Interviewer: An aspartate on a target loop sits within reach of several binder residues at once. It belongs to an SbsA Ig-like domain-containing protein from Cohnella.

The target sequence is: MVANWDEWIKETNPQPDATDVPVDTLVSIIFHQDINRHTLNTRNILILDGSHGGTLISNRFLYRYDSDLKTLFIYLKDDADRFKPNNKIEIIVTGRISNYKNVKMGIPFHLIFTTR

The starting nanobody is: QLQLVESGGGLVQAGGSLRLSCTASGSTYNMGWFRQGPGKEREFVASISRSGRRIYYADSVKGRFTISRDNAKNTLYLQMNSLKSEDTAVYYCAADPADDENFGDFHWGKGTRVTVSS

Here is the predicted structure of the unmutated complex.
């Protein structure tokens, strides 16, 4: 069951539940409002390789937030391993992130996609 | 402060080609191109890692645009072929400074205008 994220998350690439996603895709998450950048960290943005508690791989990525675009970009470090093929990737934006007025999201958002 | 200066924009007929350049005032990690068309939001076009091993393209430009970089010159390139009117935009260079922080901002250039006439 997909959580109702319409109040905070405007759009993602890949789209939720996308399949046939390249193993080194660039991820973007567009928010409806500006996010307090100090709440964007690896405790609040979790990336998992595999379903049902797969390996935490958050340290493989660079995270870049642009407040004008209200977009978080997530892409692999130069020397990091790619996503595994034919595998589920889960990105969790925890409810601990806050907007520019320091209001917490409260309900986590889960982006799940399957690599090719 | 890292400075990014784009060049190479101009007016070109549909089907034509242009090559954009972006020179950085210092070392960079990842670099990329974004664009903003008339009445549209800024969108991702292409990016390239410091080593060149990781290259990404937006679906709308795959097969037509080629990103590359010359680290000795601190310069990023975008070769744009088979241009369409939909490619008309201000093209912005973006870069990560070479400080290896996991979280940060992009640094942006002022942009270079590309107009594709039919």
């Amino acid at each position: 069951m997909v959580a109702n994220w319409d109040e905070w998350i405007k759009e993602t690439n890949p789209q939720p539940d996308a399949t046939d996603v390249p193993v080194d895709t660039l991820v973007s998450i567009i928010f409806h409002q500006d996010i307090n950048r100090h709440t964007l960290n690896t405790r609040n943005i979790l990336i998992l390789d595999g379903s049902h508690g797969g390996t935490l791989i958050s340290n493989r990525f660079l995270y870049r937030y642009d407040s004008d675009l209200k977009t978080l970009f997530i892409y692999l470090k130069d020397d990091a391993d790619r996503f595994k093929p034919n595998n589920k990737i889960e990105i969790i934006v925890t409810g601990r992130i806050s907007n520019y007025k320091n209001v917490k999201m409260g309900i986590p958002f889960h982006l799940i996609f399957t690599t090719r | 402060q890292l400075q990014l200066v784009e060049s190479g924009g101009g007016l070109v007929q549909a089907g034509g080609s242009l090559r954009l350049s972006c020179t950085a005032s210092g070392s960079t990690y990842n670099m990329g191109w974004f664009r903003q068309g008339p009445g549209k939001e800024r969108e991702f076009v292409a990016s390239i890692s410091r080593s060149g091993r990781r290259i990404y393209y937006a679906d709308s430009v795959k097969g037509r645009f080629t990103i590359s970089r010359d680290n000795a010159k601190n310069t990023l390139y975008l070769q744009m072929n088979s241009l369409k009117s939909e490619d008309t935009a201000v093209y912005y260079c973006a870069a990560d400074p070479a400080d290896d922080e996991n979280f940060g901002d992009f640094h942006w250039g002022k942009g270079t205008r590309v107009t594709v006439s039919s």

How should I read the comparisons?

Designer: All structures and binding effects here are computed, not measured. Numbering runs sequentially along each chain, without an antibody scheme, making that aspartate Asp78. Each round makes replacements in the current lead, the best binder so far.

Interviewer: Does binding rise after F103Y?

Designer: No, predicted binding stays flat. The binder's Phe103 rests against target Leu40, Asn41, Thr42 and Tyr63. Tyrosine keeps only Asn41, though a new salt bridge from binder Arg42 to target Asp66 may compensate. The starting design stays.

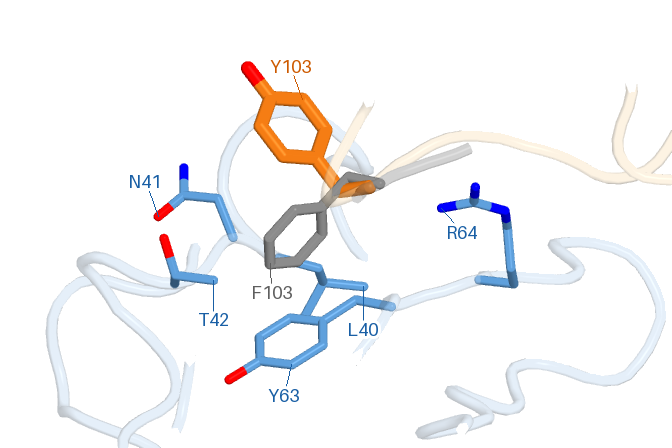
F103Y beside target Leu40, Asn41, Thr42 and Tyr63, with the old side chain gray, the new one orange and target residues blue. The close-ups each come from a single predicted structure, whose polar contacts are dashed; the description keeps to bonds found in a majority of the models.

Interviewer: Does N102F gain or lose affinity?

Designer: Neither; modelled affinity is about unchanged. Phenylalanine trades a hydrogen bond to target Lys77 for packing against Lys77 and Asn59. The backbone bonds to target Tyr63 and Arg64 survive, which may explain the tolerance. The binder keeps Asn102.

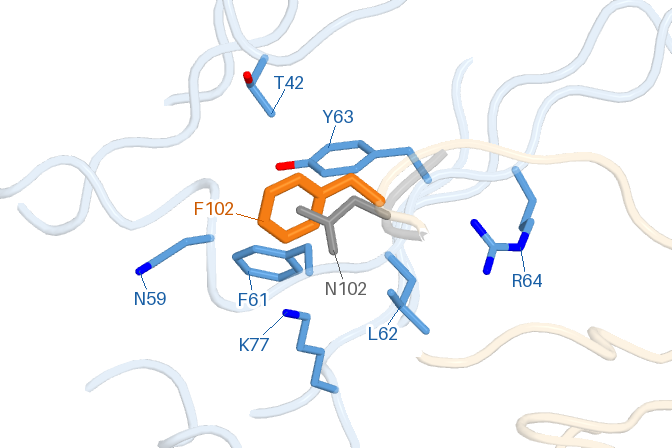
N102F near target Asn59, Tyr63, Arg64 and Lys77.

Interviewer: I need a binder at least as good as the current lead. Does S49D clear that bar?

Designer: No, it is predicted to fall short. The binder's Ser49 hydrogen-bonds to target Asp78, while the new aspartate cannot be placed reliably. Repulsion between two carboxylates is a plausible cause. Serine stays.

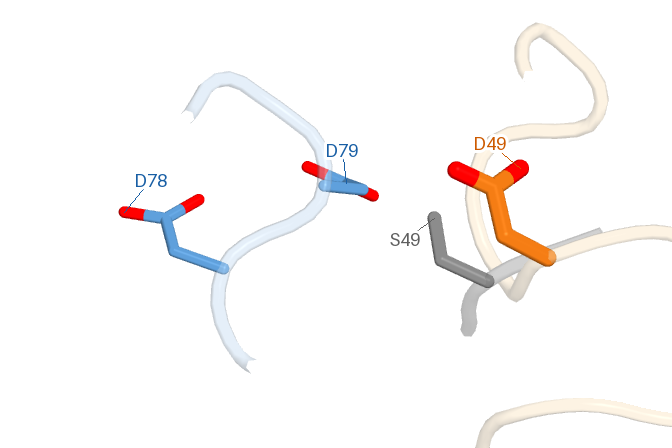
S49D beside target Asp78 and Asp79.

Interviewer: Should I expect N30Y+N102E to boost binding?

Designer: Yes, a boost is predicted, and this becomes the current lead. The binder's larger Tyr30 keeps contact with target Tyr75 and also reaches Leu26. Its Glu102 preserves the backbone bonds and leans on target Tyr63, giving up the hydrogen bond to Lys77. Neither replacement can take sole credit.

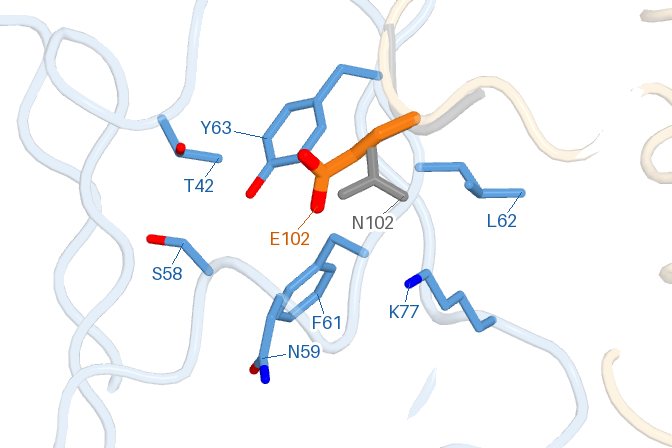
N102E near target Thr42, Tyr63 and Lys77.

Interviewer: On this background, does binding rise with F103Y?

Designer: No, it stays flat in the prediction. Tyrosine again retains only target Asn41 from phenylalanine's contacts, and binder Arg42 again pairs with target Asp66. Phenylalanine remains.

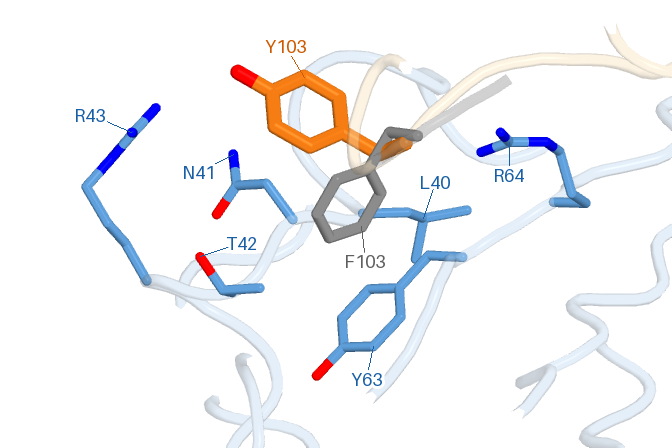
F103Y among target Leu40, Asn41, Thr42 and Tyr63.

Interviewer: Tell me whether E102F+F103Y gains or loses affinity.

Designer: It loses predicted affinity and is set aside. Binder residue 102 leaves target Tyr63 and Arg64 for Asn41, and residue 103 moves to target Arg37 and His38. Binder Gly104 loses its backbone bonds to target Tyr63 and Tyr65. Each ring is tolerated separately in earlier rounds, but together they appear to pull the loop off the target strand.

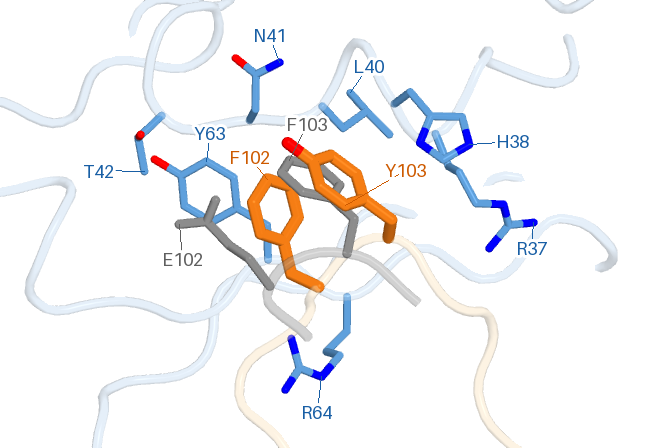
E102F+F103Y near target Arg37, His38, Asn41 and Tyr63, with the old binder laid onto the new pose.

Interviewer: Is F103N at least as good as the current lead?

Designer: Yes, it is predicted to match it, without displacing it. Asparagine gives up the ring's packing but hydrogen-bonds to the backbone of target Arg37. An aromatic side chain seems dispensable here.

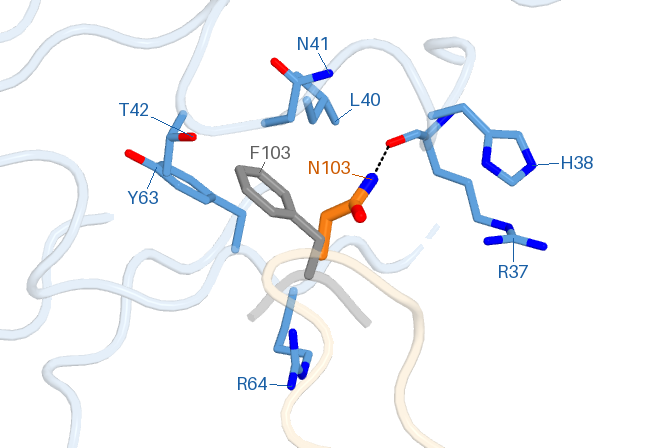
F103N near target Arg37, Leu40, Asn41 and Tyr63.

Interviewer: Should I expect a boost from R54K?

Designer: No, expect no change. Like arginine, lysine lies against target Leu76 and Asp78 and hydrogen-bonds to the backbone of Lys77, Asp78 and Ala80. Either donor apparently serves, and arginine stays.

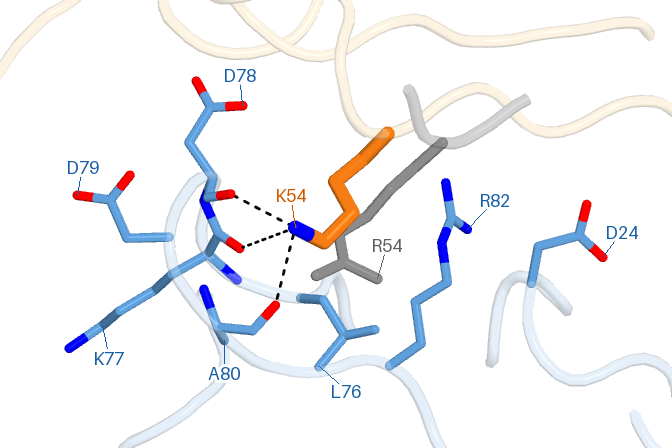
R54K beside target Leu76, Lys77, Asp78, Ala80 and Arg82.

Interviewer: Does binding rise after F106I?

Designer: Yes, computed binding rises, and the current lead takes on Ile106. It touches target Arg64 and Phe73 just as phenylalanine does, while binder Ser51 adds packing against target Asp78. The branched side chain may fit better, but the contacts do not clearly explain the gain.

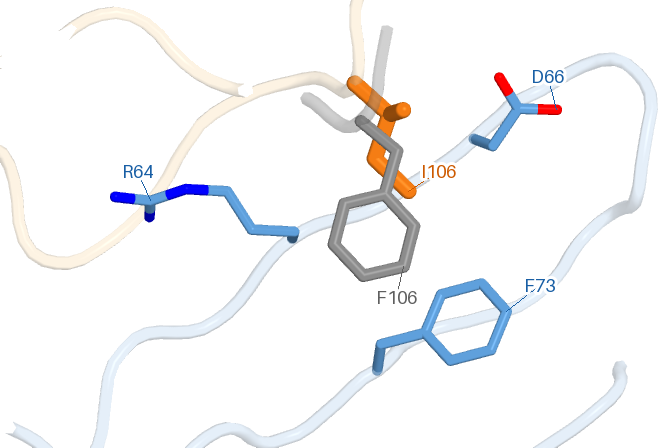
F106I beside target Arg64, Asp66 and Phe73.

Interviewer: Does R54G gain or lose affinity?

Designer: It loses a great deal of predicted affinity and is dropped. Arginine's packing and its bonds to the target backbone at Lys77, Asp78 and Ala80 give way to a backbone bond with target Asp24. Binder Tyr29 and Tyr30 also lose hydrogen bonds, suggesting that a side chain here steadies the surrounding interface.

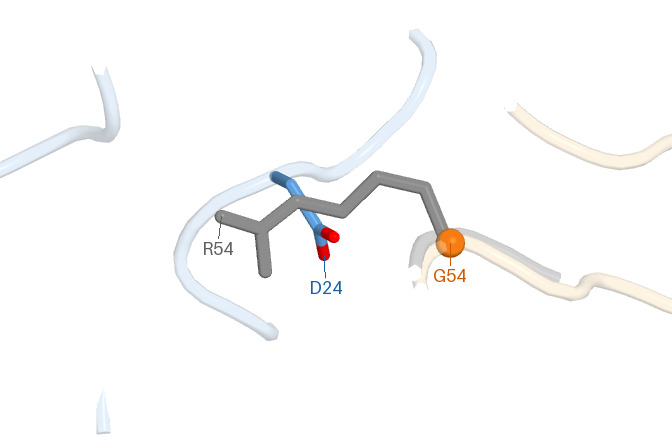
R54G near target Asp24, with the old binder laid onto the new pose.

Interviewer: Does Y56F meet the bar set by the current lead?

Designer: Yes, it matches it in the prediction. Both rings lie against target Asp24, Thr25 and Leu26, so the hydroxyl seems to add little on this background. Tyrosine is retained.

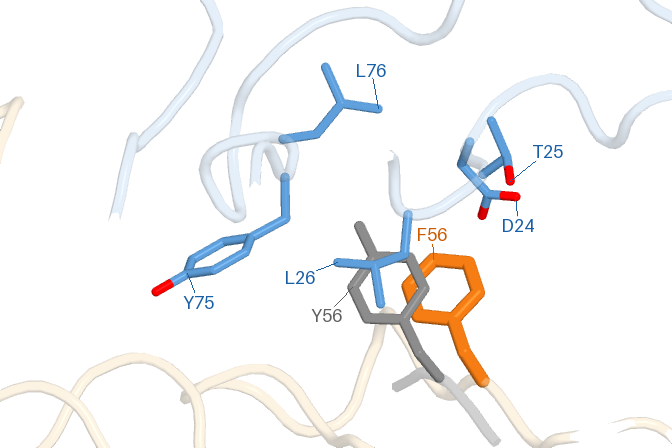
Y56F against target Asp24, Thr25 and Leu26.

Interviewer: Is R53N+E102S likely to boost binding?

Designer: No, expect a decline, so neither is kept. Binder residue 53 only grazes the target either way. In the current lead, Glu102 forms a salt bridge with target Lys77; serine keeps just the backbone bonds. Losing that charge pair may matter, though the replacements are not separated.

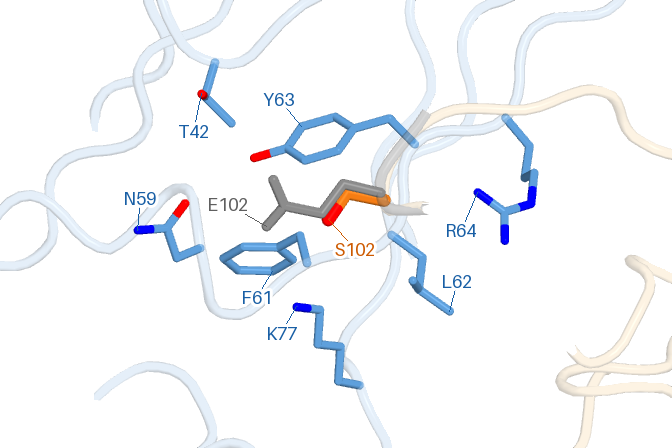
E102S near target Tyr63, Arg64 and Lys77.

Interviewer: Does binding rise with Y30L+S49G?

Designer: No, it is predicted to fall. Leucine still touches target Tyr75 but loses tyrosine's contact with Leu62 and its bond to the Leu76 backbone. Glycine lacks the serine hydroxyl that bonds to target Asp78. Either loss could be responsible, and the current lead stands.

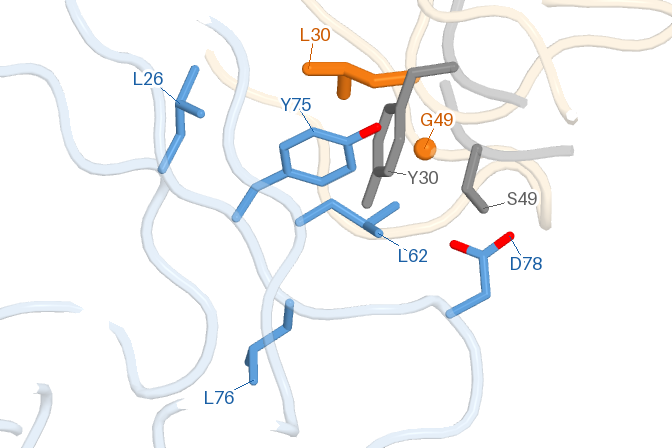
Y30L+S49G near target Leu62, Tyr75, Leu76 and Asp78.

Interviewer: Tell me whether R54N gains or loses affinity.

Designer: It gains modelled affinity and becomes the current lead. Asparagine stays against target Leu76 and bonds to the backbone of Leu76 and Lys77, while binder Arg53 takes over the bond to target Ala80. Farther off, binder Glu41 gains a salt bridge with target Lys10. A short amide may suit this spot better than long arginine or lysine, while supplying bonds that glycine cannot.

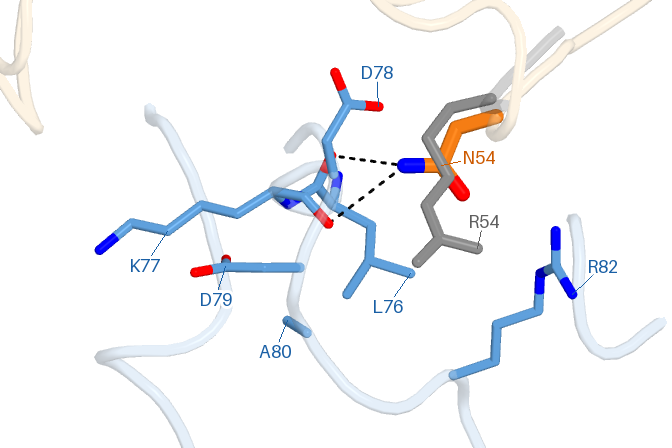
R54N beside target Leu76, Lys77, Asp78 and Ala80.

Interviewer: Does F103V+G104S at least equal the current lead?

Designer: Yes, it is computed to match it, and is not carried forward. Valine touches target Arg37 and Asn41 in place of phenylalanine's broader patch. Serine preserves glycine's backbone bonds to target Tyr63 and Tyr65 and adds contact with Arg64. The intact strand pairing may explain the tie.

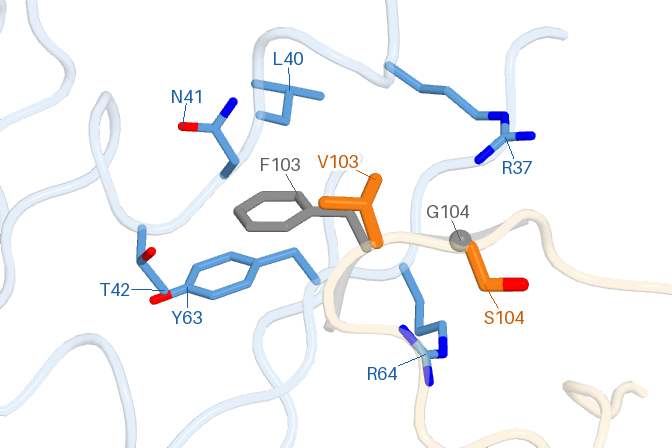
F103V+G104S near target Arg37, Asn41, Tyr63 and Arg64.

Interviewer: Should I expect S49R+R50Y to boost binding?

Designer: No, expect a steep decline. Binder Arg49 loses serine's hydrogen bond to target Asp78, and Tyr50 finds no stable contact where arginine brushes that aspartate. Binder Tyr30 also lets go of target Leu62 and Leu76. The bulk at 49 may crowd the site, but either replacement could contribute. Both are dropped.

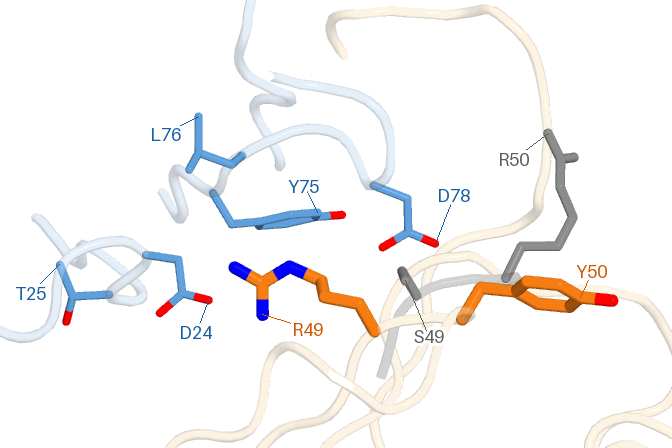
S49R+R50Y near target Asp24, Tyr75, Leu76 and Asp78.

Interviewer: Does binding rise after I55H+G104Y?

Designer: No, predicted binding falls, and the current lead stays. Binder residue 55 makes no lasting target contact in either form. Its Tyr104 keeps the backbone pairing and adds packing against target Arg64. The bridge to target Lys10 and binder Phe103's contact with target Thr42 disappear, but the cause remains uncertain.

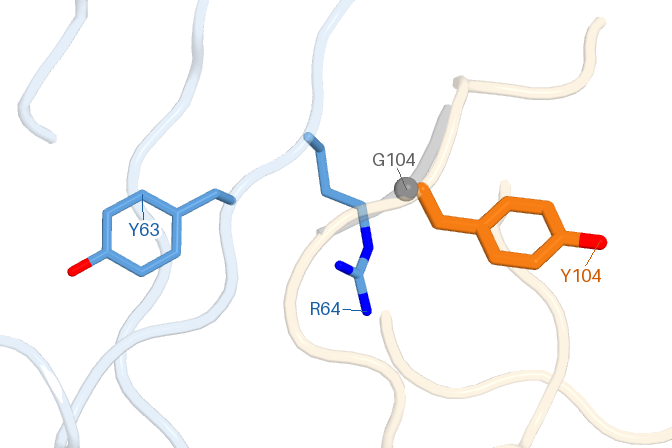
G104Y beside target Tyr63 and Arg64.

Interviewer: Which design comes out best overall?

Designer: The one carrying N30Y+R54N+N102E+F106I. It is predicted to bind far better than the start, with a confidently modelled interface.

Its sequence is: QLQLVESGGGLVQAGGSLRLSCTASGSTYYMGWFRQGPGKEREFVASISRSGRNIYYADSVKGRFTISRDNAKNTLYLQMNSLKSEDTAVYYCAADPADDEEFGDIHWGKGTRVTVSS

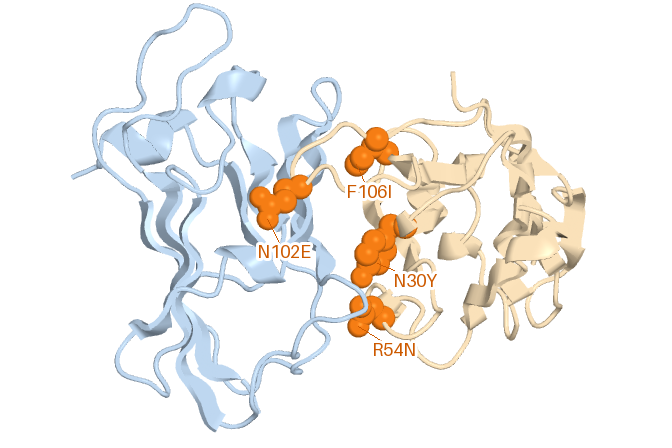
The final complex, with the target pale blue, the binder pale orange and side chains that differ from the start as orange spheres.

Interviewer: What does this target want from a binder?

Designer: Around target Leu76 to Ala80, the predictions favor compact, neutral hydrogen-bonding side chains: serine at binder position 49 for target Asp78, and asparagine at 54 for the target backbone. Beside them, the favored binder has tyrosine at 30 against target Leu62 and Tyr75, and an aromatic ring at 56 over target Asp24 to Leu26.

Along target Tyr63 to Tyr65, they favor backbone pairing through binder positions 102 and 104, with glutamate at 102 reaching target Lys77 and a small residue at 104. Isoleucine is preferred to phenylalanine at binder position 106, against target Arg64 and Phe73, whereas binder position 103 accepts varied side chains.

The predictions disfavor aspartate at binder position 49 and especially glycine at 54. They also argue against E102F+F103Y, R53N+E102S, Y30L+S49G, I55H+G104Y and, most strongly among the pairs, S49R+R50Y, although those warnings apply to each pair as a whole.